Biochemist: The target is a stress-response A/B barrel domain-containing protein from Pezizales, possibly just one domain of it.

Target sequence: MPITHLVTFRLPPPTPAPSSLDSPSPTPAELLCSDFAALQHRCVRPDGTPYILNIRGGRNCSIEGLEQRGYTHTFVVEFASTEDRDYYVNEDPAHREFVGELVRAVVGGVDGVLVVDFEEGVY

Starting minibinder: NNGMLSPAELYRVYAALTEQARAEGYGDEDGEYDPEAYRPVVNARFDEFLAAYERWRKEQAAAQ

A model of the two together, with the target as the first chain:
């Protein structure tokens, strides 16, 4: 059964940067998000086989006024099976490295990260 | 497995260090959580914990 893994998190507002360069450097949030998206190819089984079907994510652009908890970004990770999701959560060293990066960046510690997993069509 | 902390365990370690900092009173004015006051201390302790854990893990592997 495929598993959809949602990670919603709270990053601090960007610090204004001096605009003295031809193009601005990536923000810390943009770098973190790029690292998250990169897990699609960095997360492999011990034999080197990639197992993440897709990663998508972005900054919260909802308009309903339900942002009271301050979450700023959401990523969606698609797995083909519970076994692949379990490896990601319990074993994967690239994901472990990314978790270290994420927790250092979020506001509020674990309250700044919300994780929800579901199987399509299971209510 | 090989004794490495899992991704899930890293979240729990970070949460525990956050609660420890709150209990010590870092930046918690009038009982309100202040992530900016806690984060530098928690991040420094997280780094120290991970370094110590890696040393311990290598010692356990060498003992086998």
């Amino acid at each position: 059964m495929p598993i959809t893994h949602l990670v919603t998190f709270r990053l601090p507002p960007p610090t204004p940067a001096p605009s003295s360069l031809d193009s601005p450097s990536p923000t810390p949030a943009e770098l973190l998000c790029s690292d998250f998206a990169a897990l699609q190819h960095r997360c492999v089984r011990p034999d080197g086989t990639p197992y993440i079907l897709n990663i998508r994510g972005g900054r919260n652009c909802s308009i309903e006024g339900l942002e009271q908890r301050g979450y700023t970004h959401t990523f969606v990770v698609e797995f083909a099976s519970t076994e692949d999701r379990d490896y990601y959560v319990n074993e994967d060293p690239a994901h472990r490295e990314f978790v270290g990066e994420l927790v250092r960046a979020v506001v509020g510690g674990v309250d700044g990260v919300l994780v929800v997993d579901f199987e399509e069509g299971v209510y | 497995n090989n004794g490495m902390l899992s991704p899930a365990e890293l979240y729990r370690v970070y949460a525990a260090l956050t609660e420890q900092a709150r209990a010590e009173g870092y930046g918690d004015e009038d009982g309100e959580y202040d992530p900016e006051a806690y984060r530098p201390v928690v991040n420094a302790r997280f780094d120290e914990f991970l370094a110590a854990y890696e040393r311990w893990r290598k010692e356990q592997a060498a003992a086998q």

Structural biologist: All the structures and binding effects we discuss are computed predictions, and none is an experimental measurement.

Biochemist: Does L50F, in the binder's second helix, sacrifice binding strength?

Structural biologist: Yes, predicted strength drops, so the starting design remains the parent. Leu50 only grazes the target's Arg104, and with phenylalanine the model cannot place the binder reliably. The ring may be too bulky for this edge of the interface.

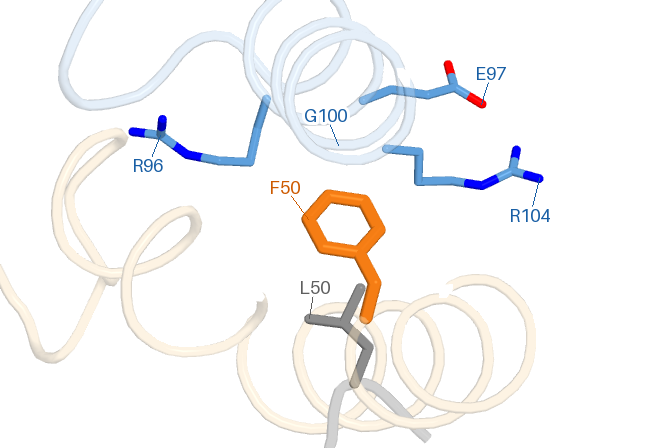
L50F near the target's Arg96, Gly100 and Arg104, with the old side chain gray, the new one orange and target residues blue. The close-ups each come from a single predicted structure, whose polar contacts are dashed; a bond that most other predictions lack is treated as absent in the text.

Biochemist: Does Y14F, in the first helix, bind less or more avidly than the parent?

Structural biologist: More avidly, by prediction, and it becomes the parent. Tyr14 hydrogen-bonds to the target's Val103 backbone and rests against Val103 and Gly109. Phenylalanine gives up the bond, keeps the packing and adds Val110. The binder's Thr18 also gains contact with Gly109 and Val110, including a hydrogen bond to the latter's backbone, though its Phe46 leaves the target's Gly100. Removing the hydroxyl seems to let the helix settle against this nonpolar patch.

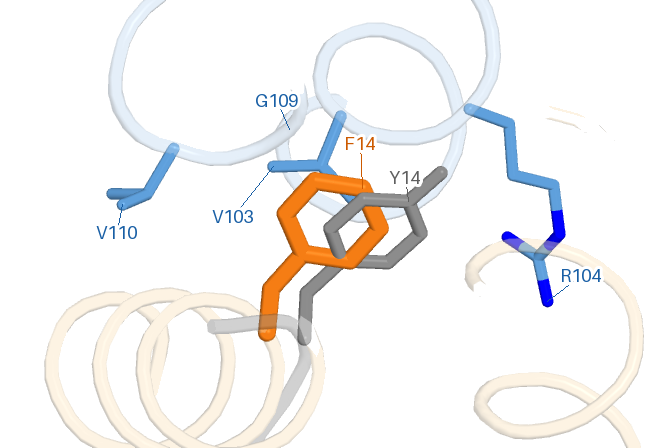
Y14F with the target's Val103, Gly109 and Val110.

Biochemist: Might Y11L, one turn earlier, be expected to bind more poorly?

Structural biologist: Yes, poorer binding is expected, and we keep the parent. Tyr11 lies against the target's Val99, Val103 and Val113, whereas leucine just brushes the first two. The binder's Arg39 also loses a hydrogen bond to the target's Ala105 backbone. Leucine is hydrophobic, but apparently too short to cover these valines.

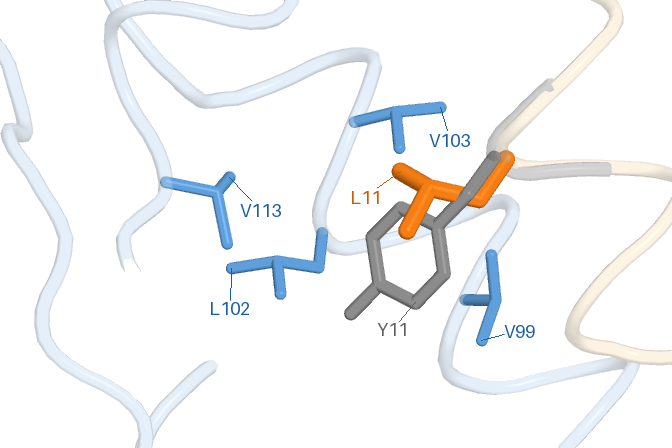
Y11L with the target's Val99, Val103 and Val113.

Biochemist: How would you tag S6V, just before the first helix: better, worse or a tie?

Structural biologist: Much worse in the prediction, so it is dropped. Ser6 sits against the target's Asn90, and the valine candidate finds no dependable binding position. Serine often caps the start of a helix through its hydroxyl, which valine cannot do, so the cause may lie partly within the binder.

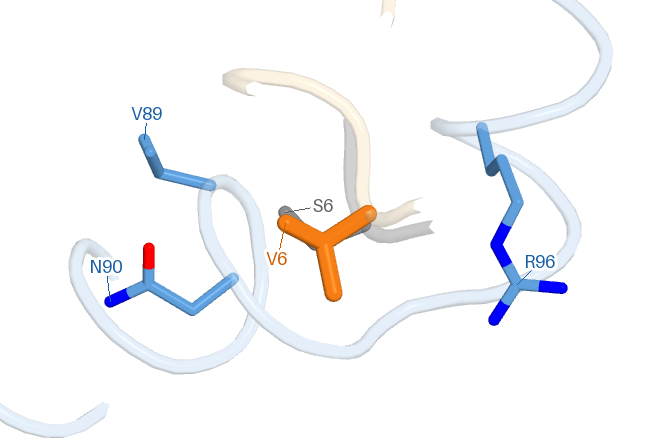
S6V with the target's Val89, Asn90 and Arg96.

Biochemist: Does A8N, early in the first helix, cost any strength?

Structural biologist: No, predicted strength is preserved, and the parent stays. Ala8 makes a backbone-to-backbone hydrogen bond with the target's Val89. Asparagine keeps it and adds packing on that valine, while the binder's Pro7 reaches the target's Glu91. The extra contacts bring no clear benefit.

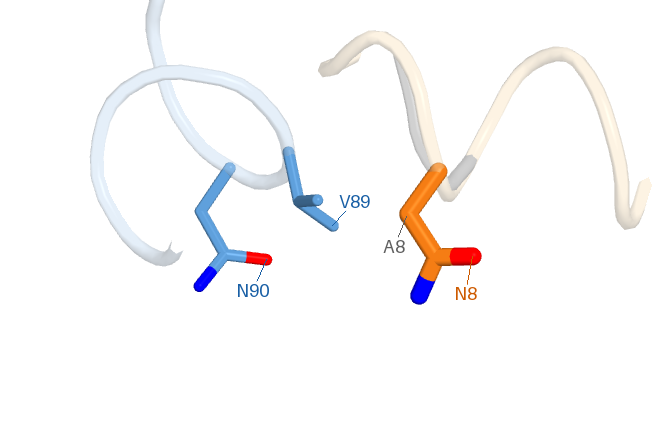
A8N with the target's Val89 and Asn90.

Biochemist: Is A52D, in the second helix, a less or more avid binder?

Structural biologist: About equally avid in the model, so it isn't adopted. Neither residue touches the target consistently, which probably explains why the charge is tolerated. The binder's Tyr33 loses a hydrogen bond to the target's Gly108 backbone at no evident cost.

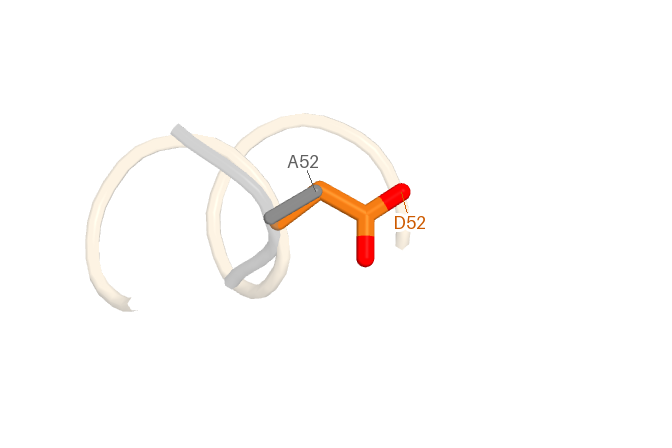
A52D, with no target residue close enough to draw.

Biochemist: Should we expect poorer binding from R22Y, late in the first helix?

Structural biologist: Yes, far poorer binding is predicted, and the parent stands. Arg22 forms a salt bridge with the target's Asp111, and with tyrosine the docking becomes uncertain. Losing the charge pair could matter, but so could fitting a rigid ring in place of a flexible chain.

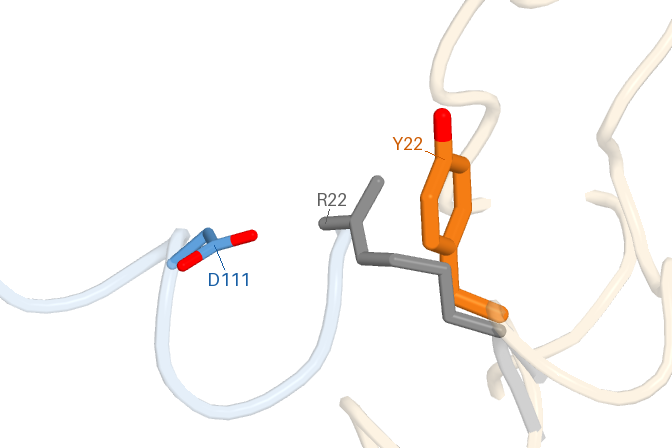
R22Y overlaid on the parent's pose, with the target's Asp111.

Biochemist: Better, worse or a tie for F14Y together with R39F, in the second helix?

Structural biologist: Worse, as computed, so neither is kept. Tyr14 regains its bond to the target's Val103 backbone but loses Val110. Arg39 hydrogen-bonds to the backbone of the target's Ala105 and Val106 and leans on Val107, while phenylalanine only packs against Val107 and Gly108. The binder's Thr18 and Glu36 also lose packing, on the target's Val110 and Val107 respectively. Since this candidate undoes an earlier gain, we can't tell what R39F does alone.

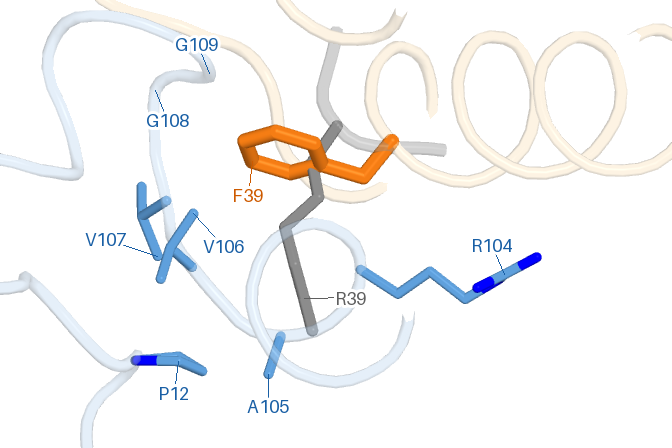
R39F with the target's Ala105, Val106, Val107 and Gly108.

Biochemist: Does P7M, at the start of the first helix, give up binding strength?

Structural biologist: Yes, a great deal by prediction, and we discard it. Pro7 nestles among the target's Val89, Asn90, His95 and Arg96. Methionine leaves the model unsure where the binder sits. Proline's compact ring probably both fits this hollow and steadies the helix's first turn, which a long, flexible chain would do poorly.

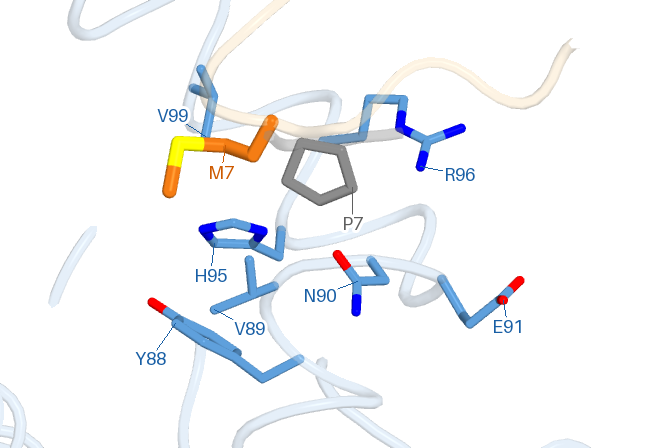
P7M with the target's Val89, Asn90, His95 and Arg96.

Biochemist: Would D47W, in the second helix, bind less or more avidly?

Structural biologist: Much less avidly, the model says, so the parent is unchanged. Asp47 forms a salt bridge with the target's Arg104, and the tryptophan candidate has no trustworthy pose. It removes the complementary charge and adds considerable bulk, and either could be responsible.

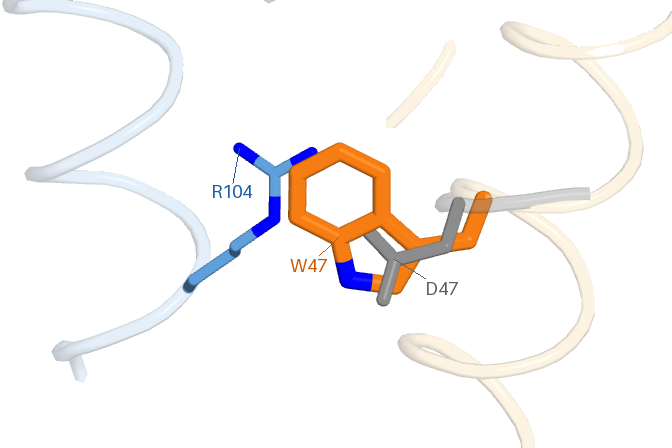
D47W overlaid on the parent's pose, with the target's Arg104.

Biochemist: Might Y38L, early in the second helix, bind more poorly?

Structural biologist: No, it is predicted to bind better, and it is the new parent. Tyr38 packs against the target's Gly108 and hydrogen-bonds to its backbone; leucine keeps only the packing. The binder's Pro35 now makes a backbone hydrogen bond to that glycine, while its Tyr33 loses one. The binder's Arg39 trades its bonds to the target's Ala105 and Val106 for packing on Ala105. A smaller nonpolar side chain may let this target loop fit more comfortably, despite the lost bonds.

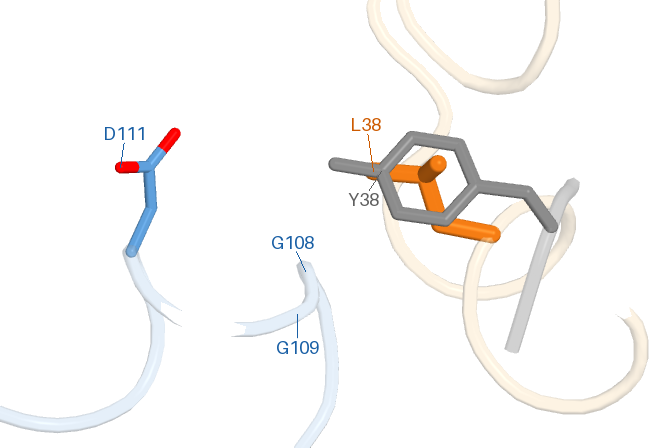
Y38L with the target's Gly108, Gly109 and Asp111.

Biochemist: What tag goes on A8N combined with Y26E, in the loop between the helices?

Structural biologist: Better, by prediction, and both changes go forward. Asn8 again keeps the backbone bond to the target's Val89 and adds packing there. The binder's Pro7 gains the target's Glu91, and its Arg39 gains Val106. Binder position 26 makes no lasting target contact with either residue. A8N alone was neutral, which hints at a role for Y26E, but that was in a different parent, so the credit belongs to the pair.

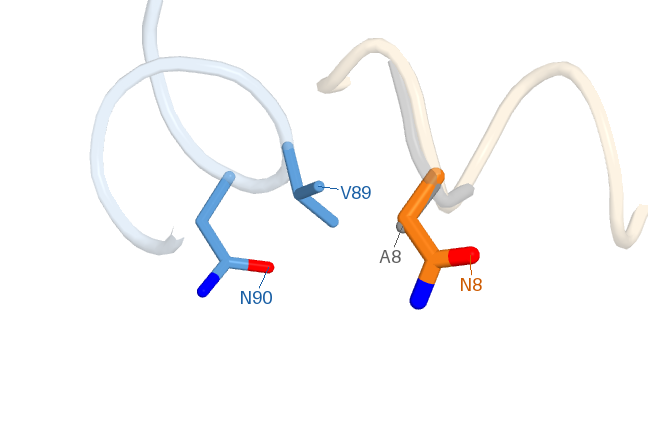
A8N with the target's Val89 and Asn90.

Biochemist: Is strength sacrificed with M4Y, near the binder's amino terminus?

Structural biologist: Yes, the predicted loss is large, and methionine stays. Met4 lies against the target's Arg96, but with tyrosine no convincing complex emerges. A flexible methionine can follow an arginine's aliphatic stem, and a stiff ring perhaps cannot do so here.

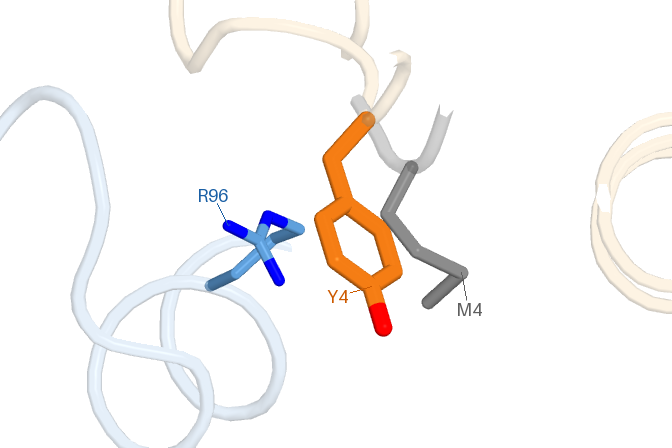
M4Y with the target's Arg96.

Biochemist: Less or more avid with L38E?

Structural biologist: Far less avid in the prediction, so we keep leucine. Leu38 rests on the target's Gly108, and glutamate leaves the binder's placement unresolved. Tyrosine and leucine both offer that glycine a nonpolar surface. A carboxylate would probably face backbone carbonyls and sit near the target's Asp111, both unfavorable neighbors.

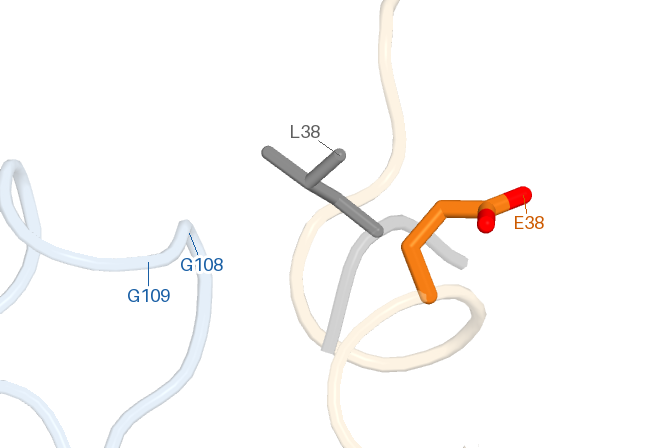
L38E overlaid on the parent's pose, with the target's Gly108 and Gly109.

Biochemist: Would you expect Y11E to bind more poorly?

Structural biologist: Yes, much poorer binding is expected, and it is set aside. In this parent Tyr11 covers the target's Val99 and Val103, and the glutamate candidate cannot be docked with confidence. Burying a charge against valines is costly. Taken with the leucine result, this suggests the site needs both size and a largely nonpolar surface.

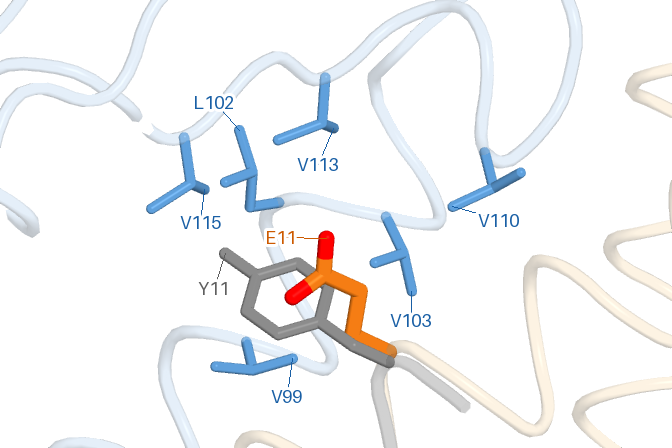
Y11E overlaid on the parent's pose, with the target's Val99, Val103 and Val113.

Biochemist: Is R39Y better, worse or a tie?

Structural biologist: Far worse, as modelled, and arginine stays. Arg39 now hydrogen-bonds to the target's Arg104 backbone and runs along Ala105, Val106 and Val107. Tyrosine instead bonds to the Gly108 backbone and packs on Gly108 and Gly109. The binder's Phe46 regains the target's Gly100, but its Thr18 loses its hold on Gly109 and Val110. Arginine seems suited to the free carbonyls where the target's helix ends, whereas a ring, as with phenylalanine earlier, moves toward the glycines.

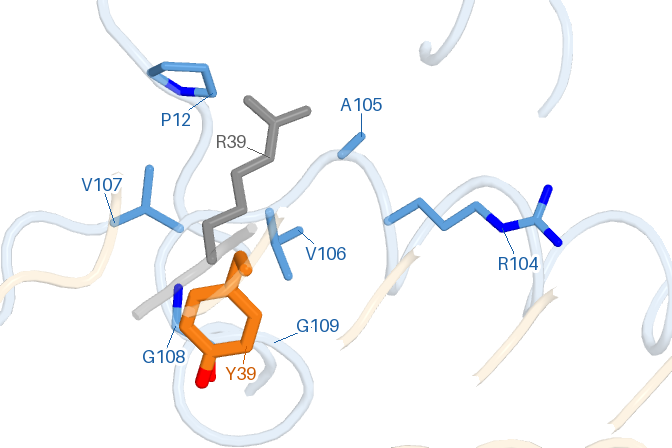
R39Y with the target's stretch from Arg104 to Gly109.

Biochemist: Does E29V, in the binder's connecting loop, sacrifice strength?

Structural biologist: No, predicted strength improves, and this becomes the parent. Neither residue has a stable contact with the target, and the salt bridge from the binder's Arg22 to the target's Asp111 actually disappears. The contacts don't explain the gain. They do suggest that the R22Y result involved more than losing that bridge.

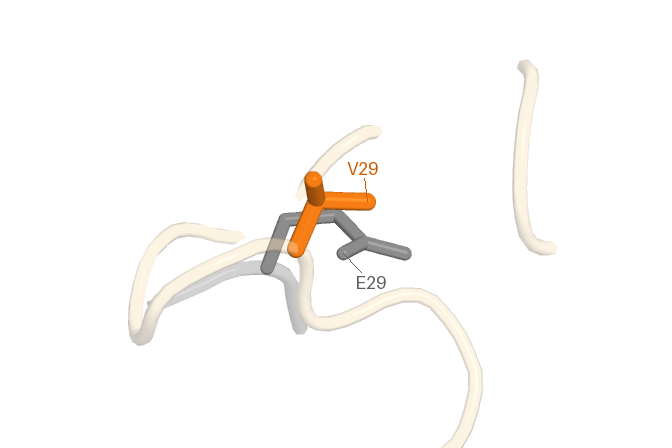
E29V, with no target residue near enough to be shown.

Biochemist: Does N8D bind less or more avidly than the parent?

Structural biologist: Much less avidly, by prediction, so asparagine stays. Asn8 packs on the target's Val89 and shares a backbone hydrogen bond with it, while aspartate keeps no steady contact. The binder shifts position, and its Arg39 loses the target's Val106 and Val107. Alanine and asparagine are both tolerated, and aspartate is nearly asparagine's shape, so the negative charge is the likely cause.

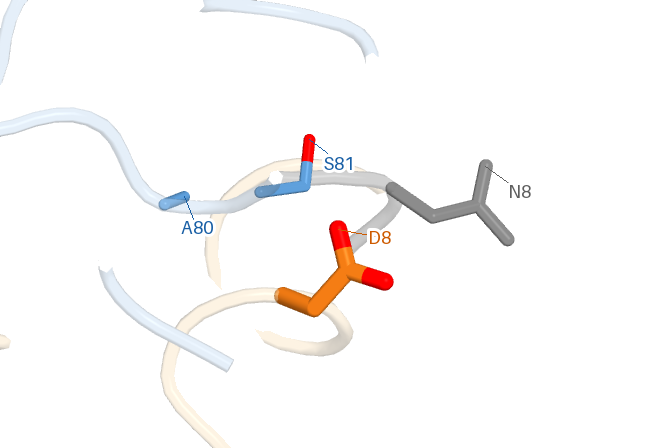
N8D with the parent superimposed on the variant's pose, showing the target's Ala80 and Ser81.

Biochemist: Which design comes out best overall?

Structural biologist: The one carrying A8N, Y14F, Y26E, E29V and Y38L. It is predicted to bind far better than the starting design, and its modelled interface is confident.

Final sequence: NNGMLSPNELYRVFAALTEQARAEGEGDVDGEYDPEALRPVVNARFDEFLAAYERWRKEQAAAQ

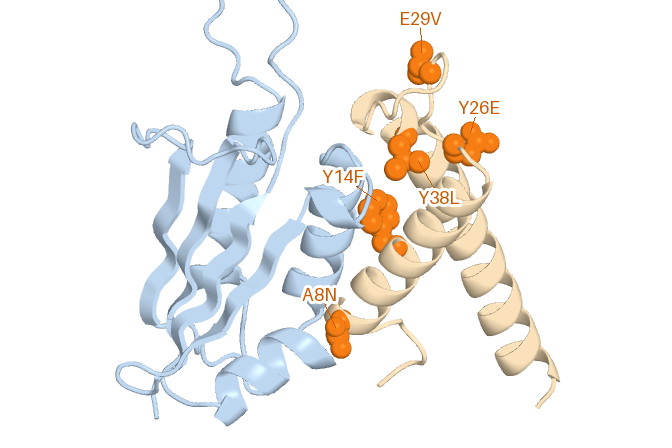
The whole final complex, with the target pale blue, the binder pale orange and side chains that differ from the start as orange spheres.

Biochemist: So what does this target want from a binder?

Structural biologist: The predictions favor a nonpolar center, with the binder's large aromatic Tyr11 on the target's Val99 and Val103, and its hydroxyl-free Phe14 on Val103, Gly109 and Val110. The binder's Leu10, Ala15 and Phe46 extend that surface and its Thr18 bonds to the target's Val110 backbone, though none of these four is varied here.

At one end, the models favor the binder's flexible Met4, small Ser6, compact Pro7 and an uncharged residue at position 8, against the target's Val89, Asn90 and Arg96. On the second helix they favor Leu38 against the target's Gly108, Arg39 along the target's backbone from Arg104 to Val107, and Asp47 paired with the target's Arg104.

They disfavor negative charge at binder positions 8, 11 and 38, a shorter side chain at 11, replacing Ser6 or Pro7 with a larger hydrophobic residue, and aromatic substitutions at 4, 22, 39, 47 and 50. More hydrogen bonds do not guarantee better predicted binding, and the binder's connecting loop can matter even where it doesn't touch the target.